User: The target is the ribosomal protein/NADH dehydrogenase domain-containing protein from Mucorales.

Target sequence: MSLRTLKSTKEILQQLKSGSGAAQLPSNISKIALTFALKGKNESASARHFLNENLPRIQYNNPQVEYEVNKVADANIKPTVTLHFRNGASKTLDIARVKSSTICDQIFAN

Starting nanobody, numbered sequentially: QVQLQESGGGLVQPGGSLRLSCAASGFTFSNYYMNWVRQAPGEGREWVSSINDGGDNTYYADSVKGRFTIARDNVKNTLYLLMDSLKSDDTAVYYCARSLIPLQWFLGLALSWGQGTQVTVSS

Predicted starting complex, target first:
């Protein structure tokens, strides 16, 4: 069930407190940026699902981290998650056709 | 630097109208939900309205439904709240806020807040 379709505070809070993304991030992560094509077909489906389901869960449980969404016109770009670290470094994950739970596992393994 | 700057507040008589604006910069405005939240004197913050990234889905608190209209201009990076039939109970500081999902159920999910604009409805 998508977080965008939930209609009550209890449903929203329950979904935010559990599931993929409902955990503390590694403390060295300062920002998560999600990038995907506006008109991408199947290549961007996992990114849209991650945005709707997992990213709000991560945010609820990690309110000090910055969150950015980049929807781009070029339909040929690969969907990515970029992790920004407090030391200024970054790491970009290719998420094309990757399950949203696997995207979460990769984020939390840093 | 993410910035949200509200304007358009003021003193108005009951039954009057106002249009609030929120100018956004430092982020891609069209990628986020935008929200209006108000705080009356001595009260907690109260969600008023939300609009999705494309502007085609809108949500309103029951207390303002039929009187207030949320809108956005993704070319000008501006959020609006058109307020009609104002009542004394609408007196508050009005804040705009950006989010990934609507703030209807939990204000703690706001990513950024504006500084607020005062609306006073007084006879």

Model: All structures and binding outcomes here are computed predictions, not measurements.

User: What does Y32N do in the binder's CDR1?

Model: It is predicted to weaken binding greatly. Y32 rests against target V69 and hydrogen-bonds to its backbone. Asparagine may be too short to do the same, and the mutant has no reliable placement.

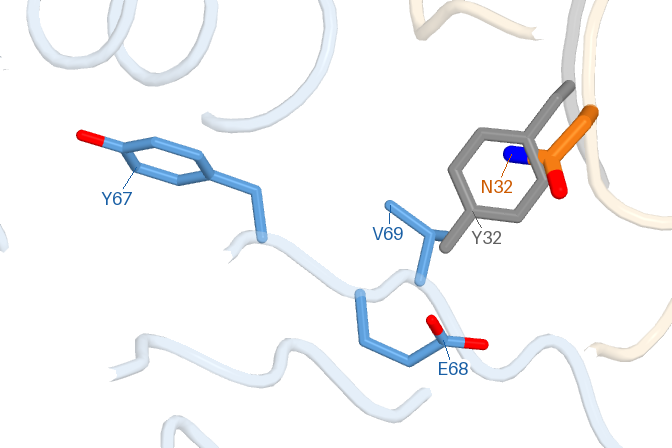
Y32N beside target Y67, E68 and V69, with the old side chain gray, the new one orange and target residues blue. Here and below, any dashes link polar atoms that lie close in one sampled model; a bond that most other predictions lack is treated as absent in the text.

User: And L111Y in CDR3?

Model: Predicted affinity falls sharply. L111 fits against target Q59 and Y67, where a bulkier ring may lack room. No convincing complex emerges.

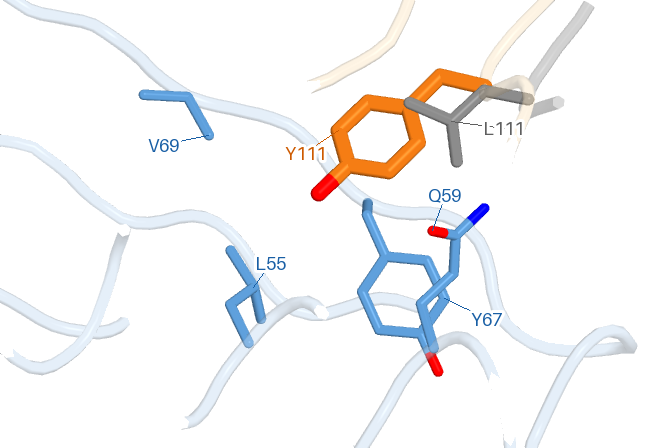
L111Y near target L55, Q59, Y67 and V69.

User: What about N31L/L109S/L111D?

Model: This mutant is far inferior by the score. N31 in CDR1 hydrogen-bonds to the backbone of target V69, while L109 in CDR3 touches target L16 and Y60. The changes remove that amide and make two hydrophobic positions polar, but with the binding mode uncertain, none can be singled out.

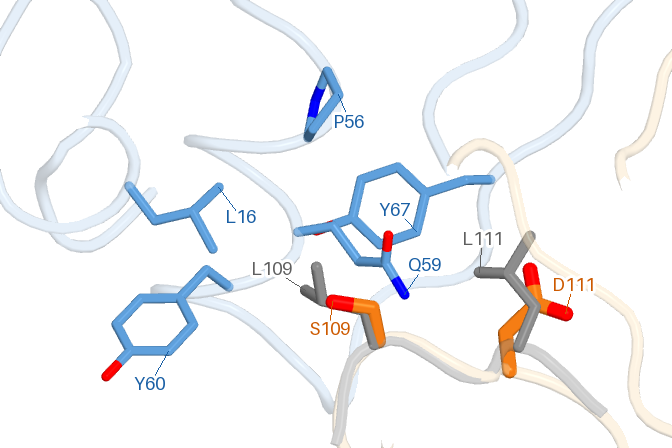
L109S/L111D overlaid on the template's pose, near target L16, Q59, Y60 and Y67.

User: How does L111P fare?

Model: It is predicted to impair binding severely, leaving no dependable pose. Proline restricts the backbone and probably cannot reproduce leucine's fit against target Q59 and Y67.

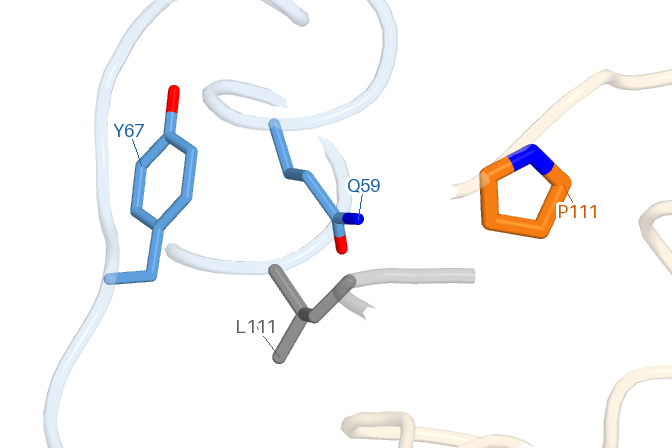
L111P overlaid on the template's pose, beside target Q59 and Y67.

User: What happens with N31D?

Model: Predicted affinity drops steeply, and the binder's position becomes uncertain. Target K71 is nearby and might welcome an acid, but aspartate lacks the amide hydrogen that N31 probably donates to the backbone of target V69.

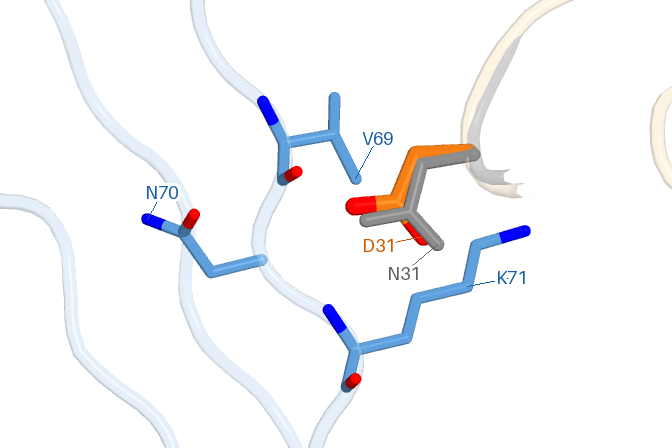
N31D overlaid on the template's pose, with target V69, N70 and K71.

User: And L100F/W105N/F106Y, all in CDR3?

Model: The modelled interface deteriorates badly, so the starting sequence remains the template. There, L100 meets target L55, W105 lies along target K7, S8, T9 and I12, and F106 meets target L13 and Y60. Disturbed packing is plausible, but there is no trustworthy structure to show which change matters.

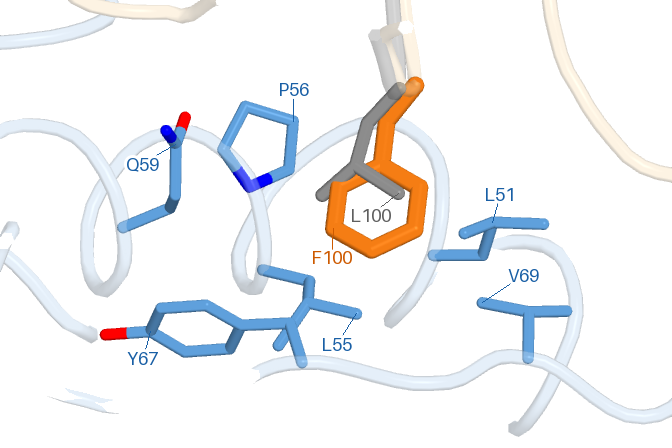
L100F among target L51, L55, P56 and V69.

User: What does W105H do?

Model: It is predicted to strengthen binding, and becomes the template. Histidine keeps tryptophan's contact with target T9 and I12 while adding hydrogen bonds to T9 and the K7 backbone. This stretch seems to reward a side chain that pairs with its polar groups.

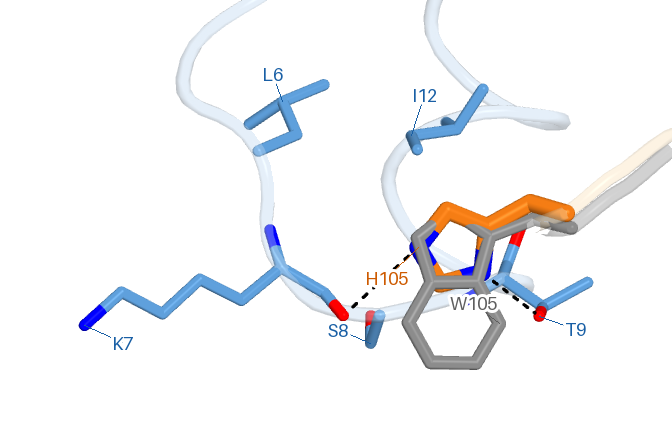
W105H beside target K7, S8, T9 and I12.

User: How about Y32F?

Model: Predicted affinity falls, and the change is dropped. Without its hydroxyl, the ring loses the hydrogen bond to the backbone of target V69 and lies against target E68. Together with Y32N, this suggests that both reach and hydroxyl matter.

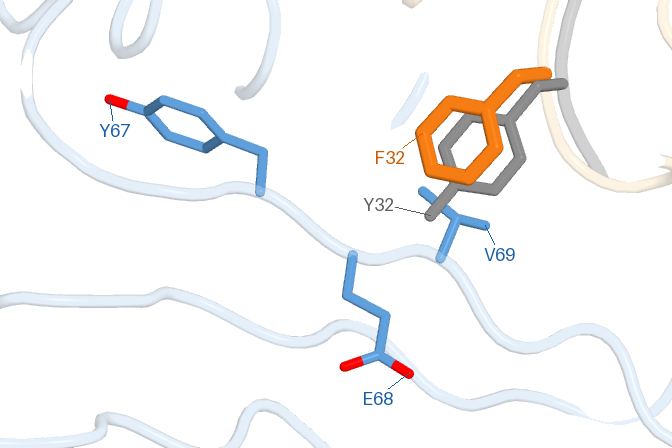
Y32F near target Y67, E68 and V69.

User: And H105D?

Model: The modelled interface improves, making this the template. Aspartate still hydrogen-bonds to target T9, though it gives up K7 and I12. The benefit may arise elsewhere: binder D53 gains a salt bridge to target R4, binder Y33 hydrogen-bonds to that arginine's backbone, and framework W47 meets target L6.

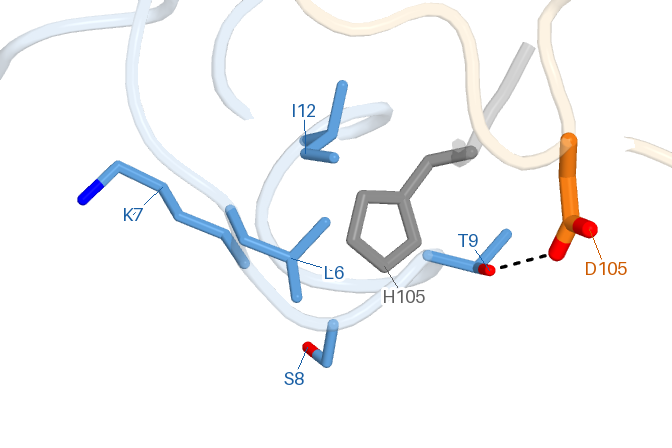
H105D beside target K7, T9 and I12.

User: What comes of I101Y in CDR3?

Model: It is inferior by the score, so the template stands. Isoleucine touches target L3, R4 and P56; tyrosine keeps P56 and reaches L51, hydrogen-bonding to its backbone. However, binder Y33 and W47 lose their hold on target R4 and L6, which may outweigh the gain.

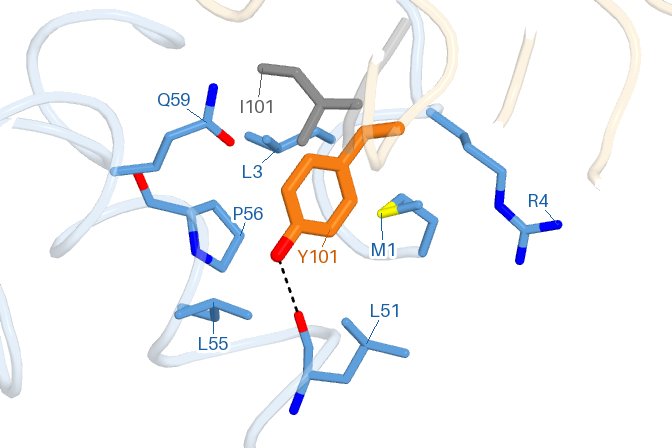
I101Y among target L3, R4, L51 and P56.

User: What about Y32R/Y33S/Y59K?

Model: Binding is predicted to weaken drastically, with no credible docking. In the template, Y32 and Y33 hydrogen-bond to the target backbone at V69 and R4, and Y59 in CDR2 lies against target T5 and L6. Removing these rings may hurt, as may adding positive charge near target R4.

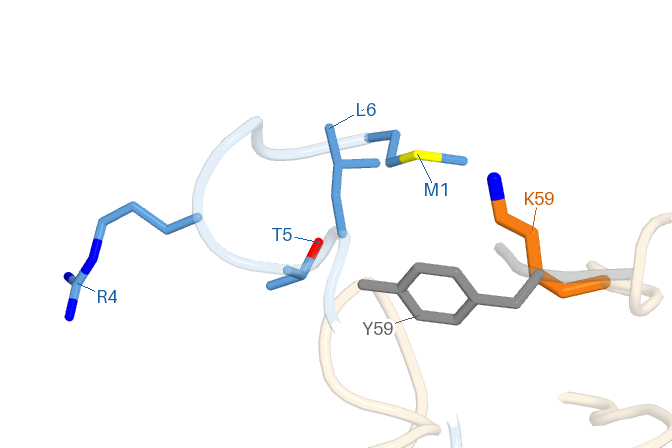
Y59K near target R4, T5 and L6.

User: How does I101Y/Q104I/D105H fare?

Model: Predicted affinity rises, and all three changes enter the template. Y101 again hydrogen-bonds to the backbone of target L51, now touching L3 as well as L51 and P56. I104 gives up glutamine's hydrogen bond to the target K7 backbone and lies against R4 and L6. H105 keeps the bond to target T9, adds one to the T5 backbone, and reaches L3 and I12. Since I101Y alone is unfavorable and aspartate previously outranks histidine, these residues probably depend on their neighbors.

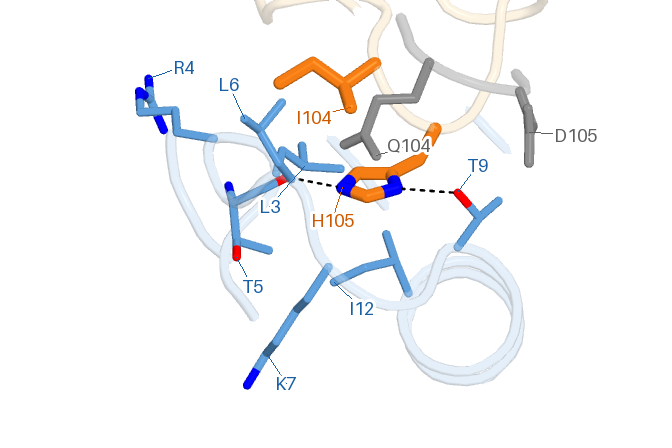
Q104I/D105H with target L3, R4, T5, L6, T9 and I12.

User: And N31Y/P102F/H105Y?

Model: This mutant is far inferior by the score and cannot be placed reliably. Large rings replace N31 at target V69, P102 at target R4, and H105 at target T5 and T9. Crowding, lost hydrogen bonds or a reshaped CDR3 could each contribute.

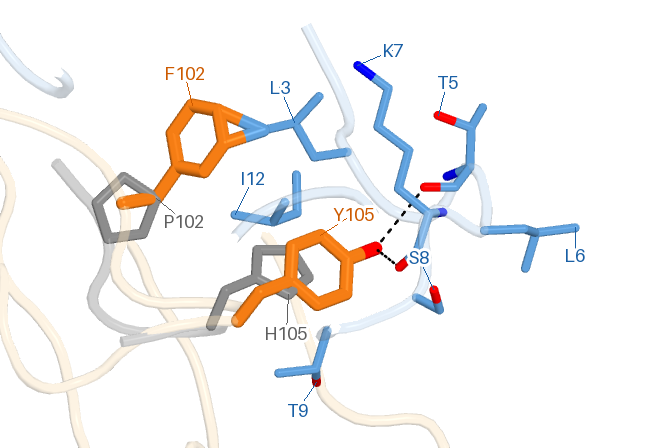
P102F/H105Y near target L3, T5, T9 and I12.

User: What does N31E/Y59L/Y101W do?

Model: It is predicted to impair binding heavily. The template's N31 and Y101 hydrogen-bond to the target backbone at V69 and L51, and its Y59 leans on target R4. The replacements may not preserve those contacts, but the predicted arrangement is too uncertain to tell.

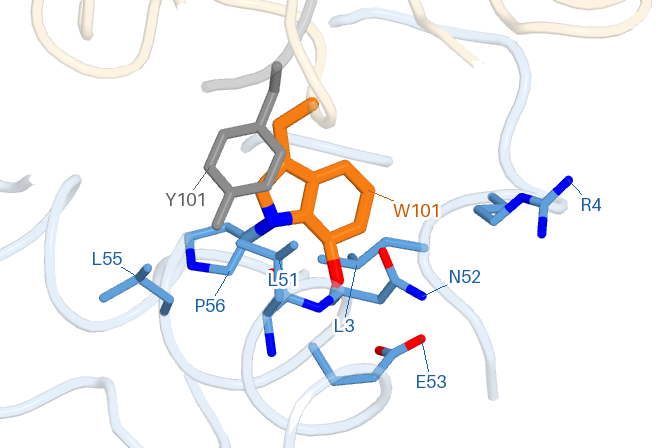
Y101W among target L3, R4, L51 and P56.

User: How about Y101F/H105G/L109I?

Model: The modelled interface deteriorates greatly, and the binder shifts. F101 retains only target P56, G105 merely grazes target T9, and I109 keeps its backbone hydrogen bond to target Q59 but loses leucine's packing against L3, Q59 and Y60. Contacts with target R4 and L6 also disappear elsewhere. Each change's share is unknown.

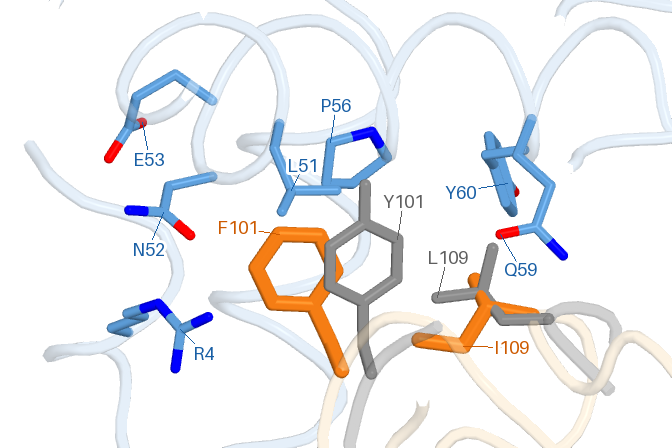
Y101F/L109I near target L51, P56, Q59 and Y60.

User: And N31L alone?

Model: Predicted affinity plunges, so the template is kept. Leucine still touches target K71, but its side chain cannot hydrogen-bond to the V69 backbone. Binder Y33, W47 and Y59 also lose contacts at target R4 and L6, suggesting that N31 helps position the wider interface.

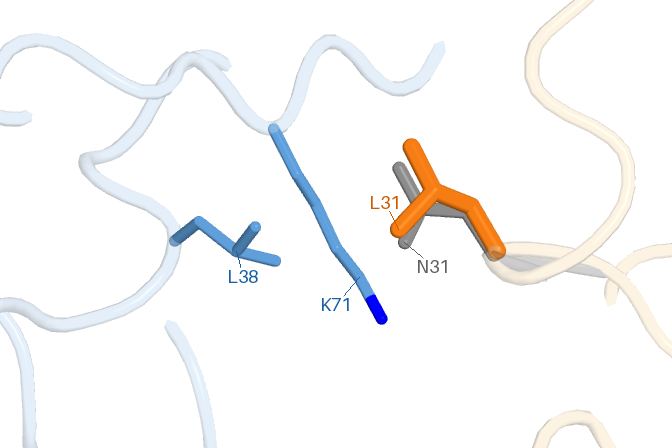
N31L near target L38 and K71, with the template overlaid on the mutant's pose.

User: Which design is best overall?

Model: The one carrying I101Y/Q104I/W105H relative to the start. It is far superior to the starting nanobody by the score, and its interface is predicted with confidence.

Its sequence: QVQLQESGGGLVQPGGSLRLSCAASGFTFSNYYMNWVRQAPGEGREWVSSINDGGDNTYYADSVKGRFTIARDNVKNTLYLLMDSLKSDDTAVYYCARSLYPLIHFLGLALSWGQGTQVTVSS

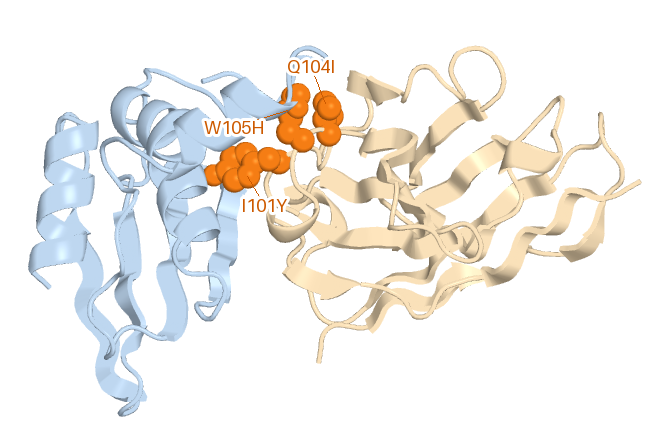
The final complex, with the target pale blue, the binder pale orange and the I101Y/Q104I/W105H side chains as orange spheres.

User: What does this target want from a binder?

Model: The predictions favor hydrogen bonds to the target's backbone, supported by close hydrophobic packing. That means asparagine at binder position 31 for target V69 and, in combination, tyrosine at 101 for target L51, isoleucine at 104 for target R4 and L6, and histidine at 105 for target T5 and T9.

Leucine is favored at 111, against target Y67. Binder L100, F106 and L109 cover target V69, L13 and Y60, binder Y33, W47, Y59 and P102 hold target R4 and L6, and binder D53 pairs with target K71, although none of these is tested alone.

The predictions argue against aspartate or leucine at 31, tyrosine or proline at 111, and asparagine or phenylalanine at 32, even though Y32 is not among the final contacts. They also favor judging neighboring CDR3 changes together, since a change that loses alone can belong to a better combination.